Editing a nanobody against gas vesicle protein F

Target, gas vesicle protein F from Cyanobacteriota: MSSGLYLYGIFPDPIPETVTLQGLDSQLVYSQIIDGFTFLYSEAKQEKYLASRRNLISHEKVLEQAMHAGFRTLLPLRFGLVVKNWETVVTQLLQPYKAQLRELFQKLAGRREVSVKIFWDSKAELQAMMDSHQDLKQKRDQMEGKALSMEEVIHIGQLIESNLLSRKESIIQVFFDELKPLADEVIESDPMTEDMIYNAAFLIPWENESIFSQQVESIDHKFDERLRIRYNNFTAPYTFAQIS

Starting nanobody, numbered sequentially along the chain: QVQLVESGGGSVQAGGSLRLSCAASGYIFSTLFMGWFRQAPGKEREGVAALLTSSGSPYYADSVKGRFTVSLDNAKNTVYLQMNSLKPEDTALYYCAALPHPDYEAFSAEYYDYWGQGTQVTVSA

A model of the two together, with the target as the first chain:
């Protein structure tokens, strides 16, 4: 029995019934238009859905298929959002945010979100840096087996940290300089894992993706493919579809 | 922009309790998980707890299961981490994070795009 409405996304344009979409639990996905906004939904079979790989893929696939069908401007809704009825949708999701939704869809029209996450092996990069910097290697070798002052230990550590940061900044700068000109907006997030050195989302004109993709590949070759790059070139705009 | 602000860190004796808070601002319709991570000096950042924002369903790392509880206050857009029976090994900088994409890896930090500044938790023997 239905537990309410499972919502996938909000669109500024009507989506024709000839666009056939299948969602979680192999259910049909319907559209509902309210005050000029289109909601994609299914009848919910559960109040709460497990964030299994199958269910997450089913949710994402609905949005991807709508985008492939030409409905590229959207606010993706989070996985597992079940709302009791359309009255609740109107009062909680639409009415409080109507002006912001229109402003958002104006920003997103004709654009797409792509994301770039760059990783390196921090231990291997540190070792390669030590091997290639003769003066640091000499200082380490001179100090092995010796009683070191606190000042000497701090100095060596600062040199190592400084060189590693400089190498990271050099890599990041190349990506930023080459990719930023292709984008209308960039949101950079602090890399919060040991091996992540860059995390950014780019809002680009739809037609720029092929050039953007080529630039990412070109830059990767400049670093002898020592980097692991996660490039997501086709996704709903989870980063840029934010309402303030 | 989603913004996350942690609070509630501090020093406590082993066996004690602390409650961390993470206030979220911004429009969070797209956020899949809110998670807590921690990083001790010289160690890798590790996932501690995560909460599926749509249902409130919690997930825990084995090292904290039974001792820590994650919860969400929808009215305040605030995620809590209740930490009980604290051990010196729990000493770390604790981060709140948000995962907006439908990626499956709730404890993999590489999927989280929004992070707080962190709050220090120190557990003395």
């Amino acid at each position: 029995m239905s537990s309410g409405l499972y919502l996938y996304g909000i669109f500024p344009d009507p989506i024709p019934e000839t666009v056939t979409l299948q969602g979680l639990d192999s259910q049909l996905v319907y559209s509902q238009i309210i005050d000029g906004f289109t909601f994609l939904y299914s009848e919910a079979k559960q109040e709460k859905y497990l964030a299994s790989r199958r269910n997450l893929i089913s949710h994402e696939k609905v949005l991807e298929q709508a985008m492939h069908a030409g409905f590229r401007t959207l606010l993706p809704l989070r996985f597992g959002l079940v709302v009791k009825n359309w009255e609740t949708v109107v009062t909680q999701l639409l009415q409080p945010y109507k002006a912001q939704l229109r402003e958002l869809f104006q920003k997103l029209a004709g654009r797409r979100e792509v994301s770039v996450k760059i990783f390196w092996d921090s231990k291997a990069e540190l070792q390669a840096m030590m091997d290639s910097h003769q003066d640091l290697k000499q200082k380490r070798d001179q100090m092995e087996g010796k009683a070191l002052s606190m000042e000497e230990v701090i100095h060596i550590g600062q040199l190592i940290e400084s060189n590693l940061l400089s190498r990271k900044e050099s890599i990041i700068q190349v990506f930023f300089d080459e990719l930023k000109p292709l984008a209308d907006e960039v949101i950079e997030s602090d890399p919060m894992t040991e091996d992540m050195i860059y995390n950014a989302a780019f809002l680009i004109p739809w037609e720029n993706e092929s050039i953007f993709s080529q630039q990412v590949e070109s830059i990767d070759h400049k670093f002898d493919e020592r980097l692991r790059i996660r490039y997501n070139n086709f996704t709903a705009p989870y980063t840029f579809a934010q309402i303030s | 922009q989603v913004q996350l602000v942690e609070s509630g860190g501090g020093s406590v004796q082993a066996g004690g309790s602390l409650r961390l808070s993470c206030a979220a601002s911004g429009y969070i319709f797209s956020t899949l998980f809110m998670g807590w991570f921690r990083q001790a000096p010289g160690k890798e950042r590790e996932g501690v707890a995560a909460l599926l924002t749509s249902s409130g369903s919690p997930y825990y790392a084995d090292s904290v299961k039974g001792r820590f509880t994650v919860s969400l206050d929808n009215a305040k857009n605030t995620v809590y981490l209740q930490m009980n029976s604290l051990k010196p090994e729990d000493t770390a900088l604790y981060y709140c994070a948000a995962l907006p994409h439908p990626d499956y890896e709730a404890f993999s930090a590489e999927y989280y795009d929004y992070w707080g500044q962190g709050t220090q938790v120190t557990v003395s023997a």

All structures here are models, and every effect on binding is a computed estimate that no experiment has tested.

Mutant 1. Tyr104Phe and Tyr111Phe each remove a hydroxyl from the nanobody's CDR3. In the starting design, our first parent sequence, Tyr104 rests against target Leu56 and Tyr111 against target Arg230. Predicted affinity falls, and the model cannot place the mutant reliably. One or both hydroxyls may matter, but neither has an evident hydrogen bond to the target that would explain this.

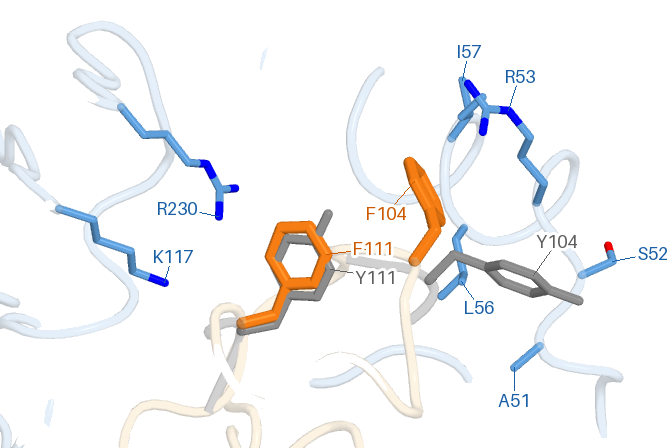
Tyr104Phe and Tyr111Phe near target Leu56 and Arg230, with old side chains gray, new ones orange and target residues blue. Here and below, any dashes link polar atoms that lie close in one sampled model; the text counts only contacts that most of the models share.

Mutant 2. Asp113Asn neutralizes a CDR3 residue that forms a salt bridge with target Lys117, hydrogen-bonds to target Asn199 and reaches target Ser189 through its backbone. The calculation disfavors the edit and gives no dependable pose. Asparagine is nearly the same shape as aspartate, so the missing negative charge beside Lys117 is the likely cause.

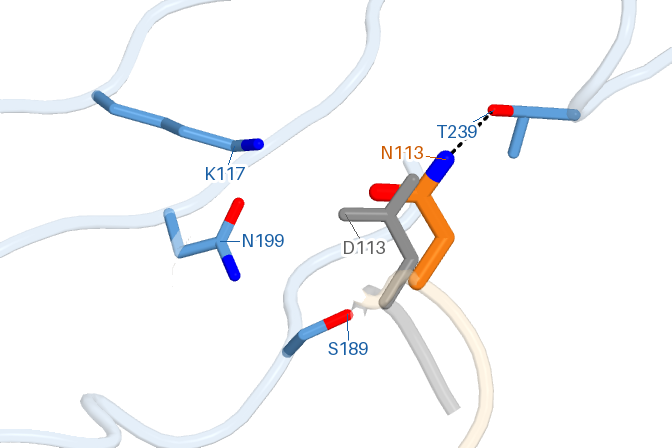
Asp113Asn beside target Lys117, Ser189 and Asn199.

Mutant 3. This one combines Phe29Leu in CDR1 with Glu110Leu in CDR3. Phe29 lies against target Leu77, Leu93 and Tyr97, with a backbone hydrogen bond to Arg78. Glu110 touches target Phe119, pairs with Arg230 and bonds to Lys117 through its backbone. The result is a predicted loss, with the binding geometry uncertain. Leucine cannot form the salt bridge, a plausible cost, though the two edits cannot be separated.

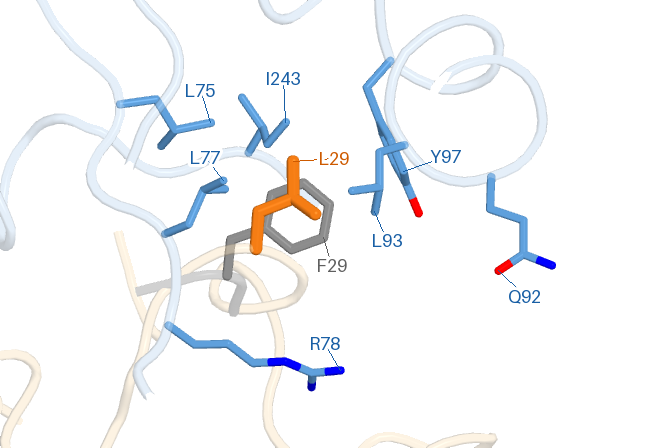
Phe29Leu among target Leu77, Arg78, Leu93 and Tyr97.

Mutant 4. Tyr104Arg puts a flexible, positive side chain in place of the ring that leans on target Leu56. Computed binding goes down, and no trustworthy complex emerges. Arginine is probably a poor partner for that leucine, especially with the target's own Arg53 nearby on the helix.

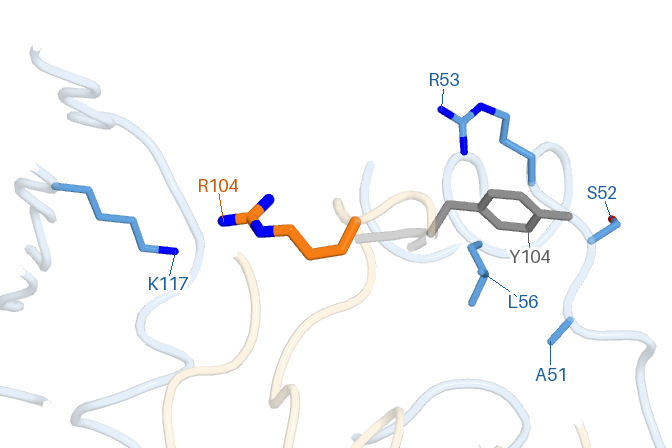
Tyr104Arg near target Arg53 and Leu56.

Mutant 5. Tyr104Thr shrinks the same partner of target Leu56, while Tyr114Trp enlarges a CDR3 residue that only grazes target Thr239 and Gln242. The pair is predicted to be harmful, and the docking is again unsettled. Threonine may be too short to cover the leucine, or tryptophan may crowd its neighbors. The parent sequence is still the starting design.

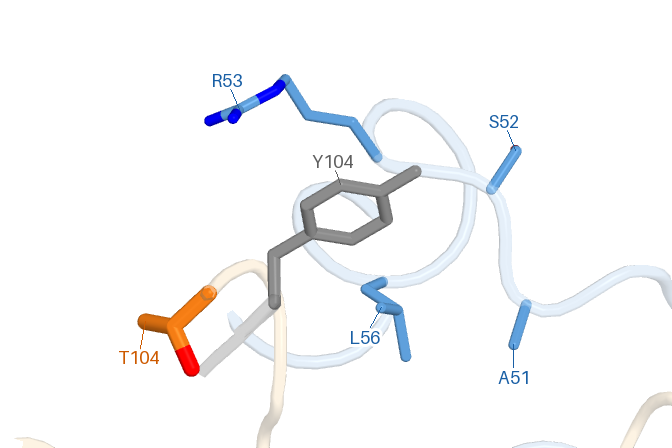
Tyr104Thr near target Ala51, Arg53 and Leu56.

Mutant 6. Pro100Leu changes a CDR3 residue that makes only glancing contact with target Tyr238. Predicted affinity rises sharply, and this becomes the parent sequence. Leu100 now packs against Tyr238, and the nanobody's His101 gains a hydrogen bond to target Glu113, although its Tyr27 leaves target Ile243. Leucine probably supplies hydrophobic surface that reaches the aromatic ring, and removing proline may also let the loop settle differently.

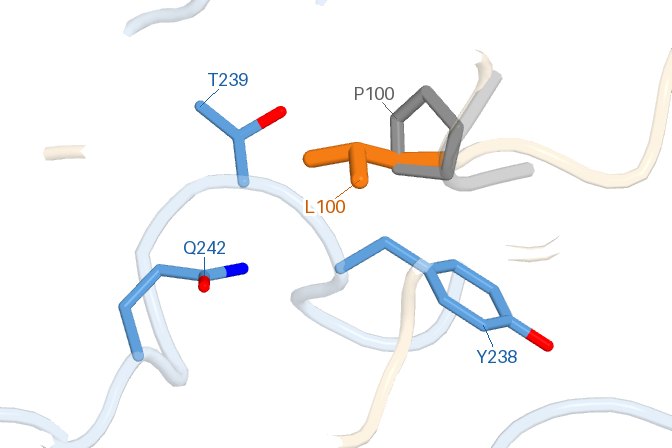
Pro100Leu beside target Tyr238, Thr239 and Gln242.

Mutant 7. Leu100Met and Tyr104Ile alter the residues resting on target Tyr238 and Leu56, respectively. Together they are disfavored by the calculation. Met100 merely brushes target Tyr238 and Gln242, and Ile104 sits against target Arg53 instead. The nanobody's His101 loses its bond to target Glu113, and its Ser54 loses contact with target Arg78 and Gly80. Both new residues are hydrophobic, which suggests that shape matters at one or both sites.

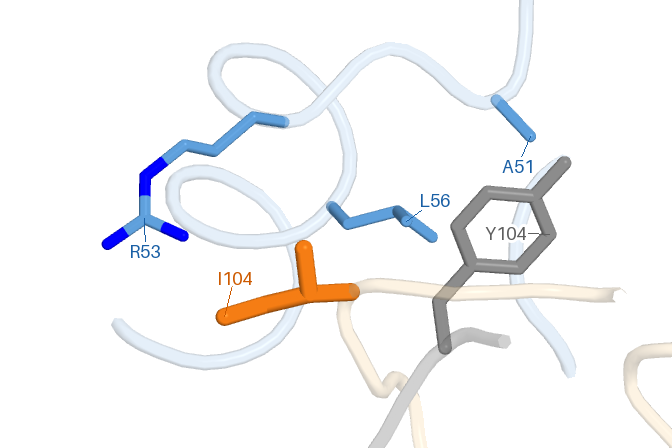
Tyr104Ile near target Arg53 and Leu56.

Mutant 8. Ser30Tyr adds a large ring in CDR1, where the serine hydrogen-bonds to the backbone of target Pro76. Computed binding is essentially unchanged, so the parent sequence stays. Tyr30 contacts target Leu75, Gln242 and Ile243 and bonds to the Ile243 backbone, while the nanobody's Tyr95 picks up target Met192. However, the Pro76 bond disappears, as does the backbone bond from nanobody Phe29 to target Arg78. The gains and losses appear to cancel.

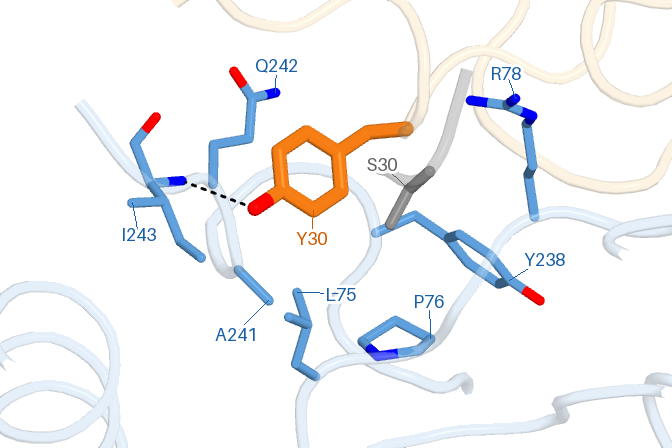
Ser30Tyr among target Leu75, Pro76, Gln242 and Ile243.

Mutant 9. Ser57His in CDR2 comes with Asp113Ser. Ser57 hardly reaches target Lys48, and in this parent's model Asp113 holds target Ser189 through a backbone hydrogen bond. The predicted loss is large, and the mutant finds no convincing pose. Serine could keep a backbone bond, so that contact does not explain the drop. Removing the charge near target Lys117 would fit mutant 2, but the histidine may contribute too.

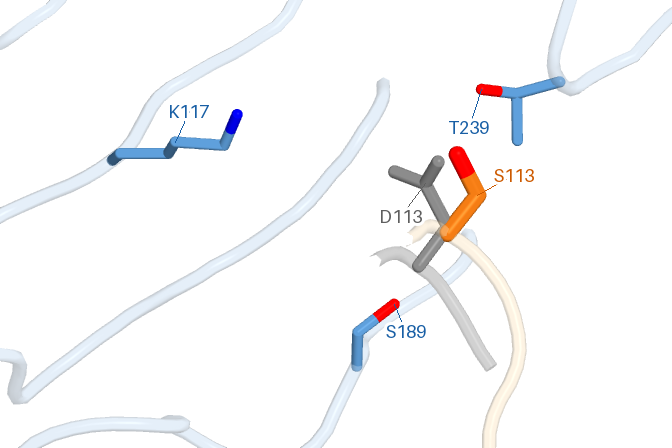
Asp113Ser near target Lys117 and Ser189.

Mutant 10. Pro102Ala is paired with Tyr104Arg. Pro102 nestles against target Glu60 and Tyr238, and Tyr104 against target Leu56. Predicted affinity falls steeply, with no reliable placement. The arginine was already disfavored alone in mutant 4. Alanine may add to the cost by reducing contact and loosening CDR3, but its share is unknown.

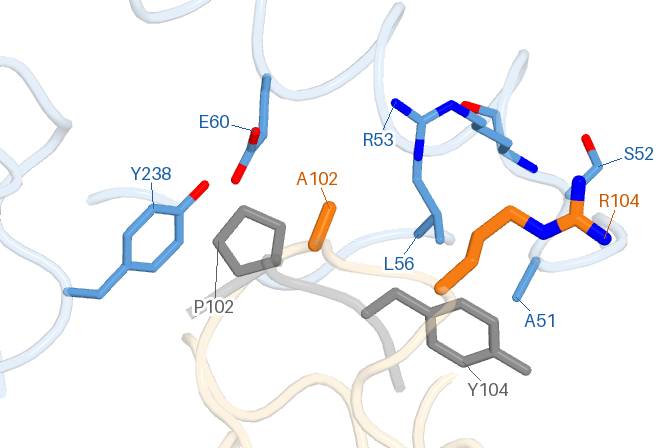
Pro102Ala and Tyr104Arg near target Leu56, Glu60 and Tyr238.

Mutant 11. Ser55Gln lengthens a CDR2 residue touching target Lys48, and Tyr114Asn removes a ring that just skims target Ile187 and Thr239. This is a predicted gain, and both edits join the parent sequence. Gln55 contacts target Lys48 and Gly80, bonds to Lys48 through its backbone and hydrogen-bonds to the Tyr49 backbone. Asn114 has no lasting target contact. Nanobody Asp113 recovers its salt bridge with target Lys117, while Phe29 slips off target Leu75. Glutamine's longer polar reach could explain the gain, though an indirect effect of Asn114 is also possible.

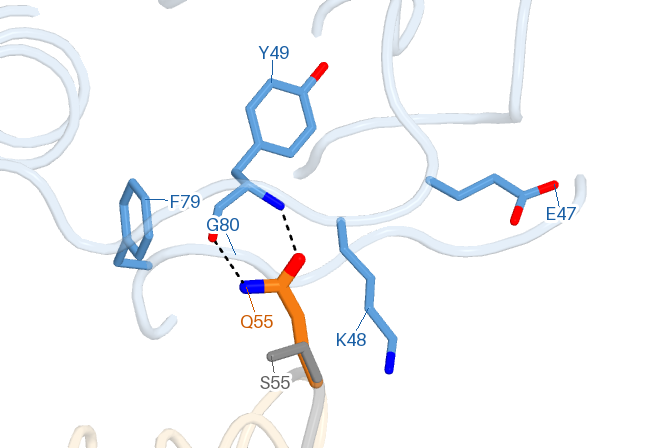
Ser55Gln beside target Lys48, Tyr49 and Gly80.

Mutant 12. The edits are Thr31Asp in CDR1 and Asp113Leu. Thr31 sits at the fringe of target Arg78, while Asp113 engages target Lys117, Ser189 and Asn199. Computed binding goes down a long way, and the pose is left in doubt. Leucine offers neither charge nor side-chain hydrogen bonds to that polar cluster, which is the likelier problem. Whatever Asp31 does near Arg78, it does not compensate.

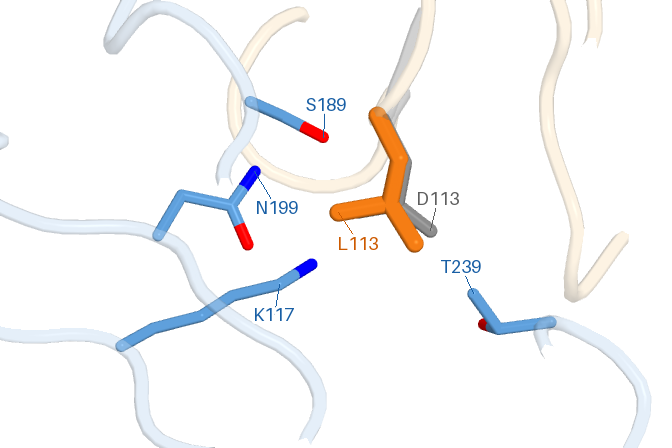
Asp113Leu overlaid on the parent's pose, near target Lys117, Ser189 and Asn199.

Mutant 13. Phe29Asn accompanies Glu110Asp. Phe29 packs against target Leu93 and Tyr97 and shares a backbone bond with Arg78. Glu110 still engages target Lys117, Phe119 and Arg230. The calculation favors the pair, making it the new parent sequence. Asn29 gives up the hydrophobic contacts but keeps a backbone bond to Arg78. Asp110 stays on Phe119 and hydrogen-bonds to target Thr193, without the Lys117 and Arg230 links in this model. Nanobody Ser30 gains a bond to target Gln242, and Ile28 loses one to Arg78. With so much given up, the contacts do not clearly explain the gain, though, unlike mutant 3, this one keeps an acid at 110.

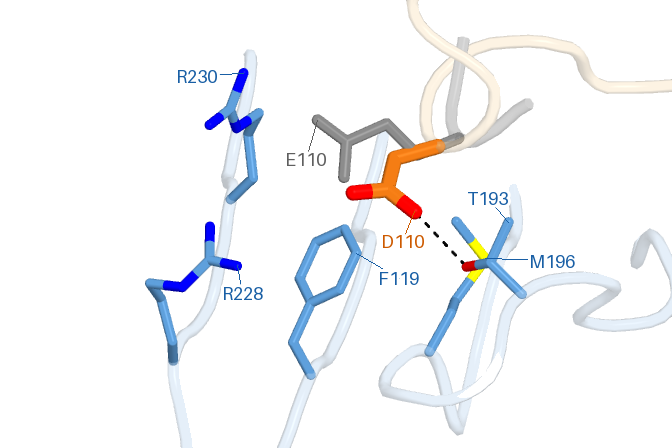
Glu110Asp near target Phe119, Thr193 and Arg230.

Mutant 14. Gln55Ser restores the original serine, and His101Tyr enlarges a CDR3 ring. Gln55 engages target Lys48, Tyr49 and Gly80, and His101 lies against target Thr235 and Tyr238. The combination is predicted to be very harmful, and the model settles on no clear arrangement. Serine probably falls short of the Tyr49 backbone, and tyrosine may be too bulky at 101. Either could be responsible.

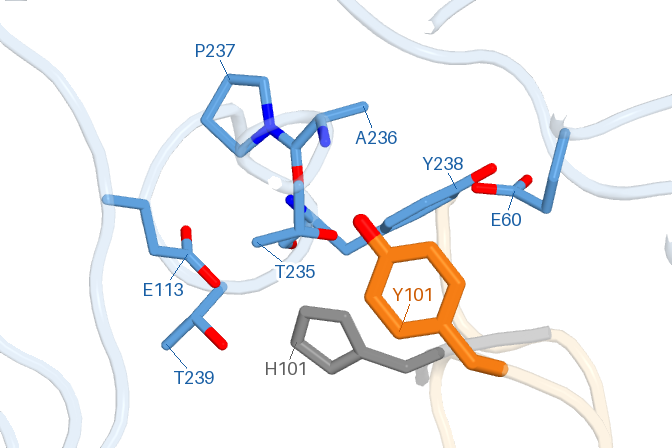
His101Tyr overlaid on the parent's pose, near target Glu113, Thr235 and Tyr238.

Mutant 15. Gln55Ser now comes with Asp113Asn, changing the residue that engages target Lys48, Tyr49 and Gly80 and the one that engages target Lys117, Ser189 and Asn199. A large predicted loss follows. Ser55 retains only its packing against Lys48, and Asn113 only its backbone bond to Ser189. Nanobody Phe33 gains contact with target Ala51, and Asp110 a backbone bond to Lys117, but these apparently cannot offset the lost polar interactions at two separate sites.

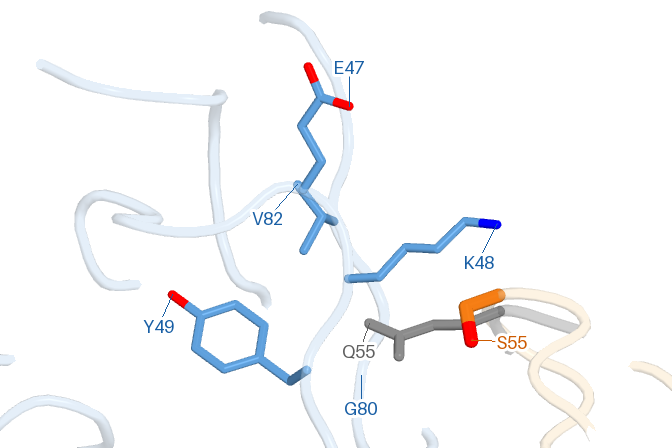
Gln55Ser near target Lys48, Tyr49 and Gly80.

Mutant 16. Thr31Val and Leu32Asn change adjacent CDR1 residues. Thr31 only just meets target Arg78, and Leu32 packs against target Phe79. Predicted affinity rises, and both edits are kept. Val31 remains marginal, whereas Asn32 lies against Arg78 and hydrogen-bonds to the Phe79 backbone. Nanobody Phe33 gains target Ala51, and Asp110 bonds to target Lys117 through its backbone. Ser30 trades its bond to target Gln242 for simple packing, and Ser54 leaves target Gly80. An amide meeting exposed backbone is a reasonable explanation, although Asn32 is never tested alone.

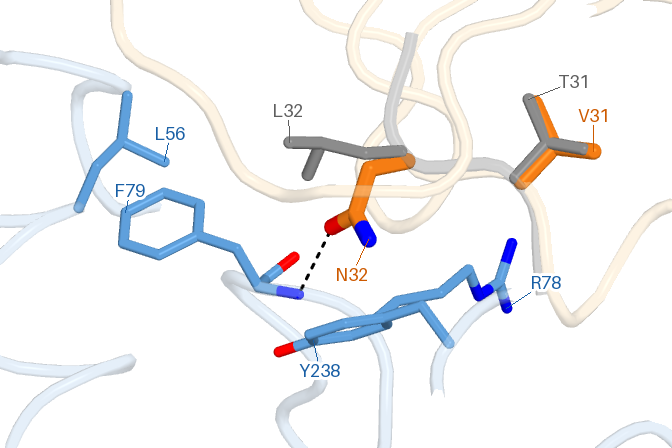
Leu32Asn and Thr31Val near target Arg78 and Phe79.

Mutant 16 is the best design overall, with a confidently modeled interface and far better predicted binding than the start. It carries Phe29Asn, Thr31Val, Leu32Asn, Ser55Gln, Pro100Leu, Glu110Asp and Tyr114Asn.

Final nanobody: QVQLVESGGGSVQAGGSLRLSCAASGYINSVNFMGWFRQAPGKEREGVAALLTSQGSPYYADSVKGRFTVSLDNAKNTVYLQMNSLKPEDTALYYCAALLHPDYEAFSADYYDNWGQGTQVTVSA

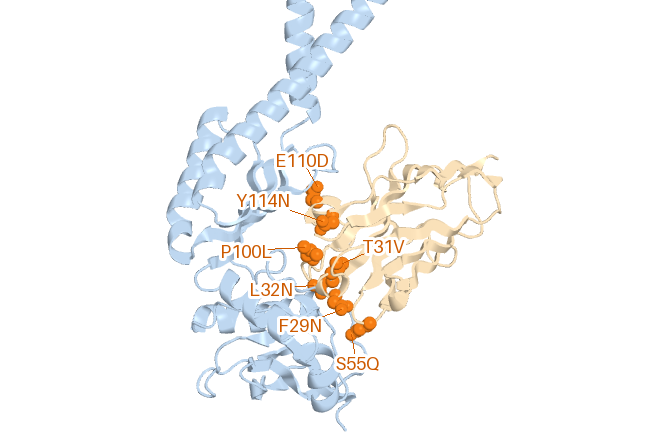
The final complex, with the target pale blue, the nanobody pale orange and side chains that differ from the start as orange spheres.

So what does this target want? The predictions favor hydrophobic packing from CDR3 around target Tyr238 and Thr239. Leucine at nanobody position 100 is the only gain traced to a single edit. In the final model it rests on Thr239, while His101 and Pro102 cover Tyr238. Tyrosine is favored at 104, beside the target helix bearing Arg53 and Leu56.

The predictions also favor acids facing the target's basic residues. Nanobody Asp113 pairs with target Lys117 and bonds to Ser189 and Asn199. Asp110 touches target Phe119, bonds to Thr193 and, in the final model, forms a salt bridge with Arg230. In CDR1 and CDR2, amides suit the target's loops: Asn29 and Asn32 along Arg78 and Phe79, and Gln55 at Lys48, Tyr49 and Gly80, though each arrives with a second edit. Framework Arg45, Tyr95 and Trp115 add packing around target Met192.

The calculations argue most clearly against neutralizing Asp113 or putting arginine at 104. Every other mutant replacing Tyr104 is also disfavored, as are those shortening Gln55, putting leucine at 110 or changing His101 or Pro102, though these all involve paired edits. Extra bulk at position 30 brings new contacts but no predicted benefit.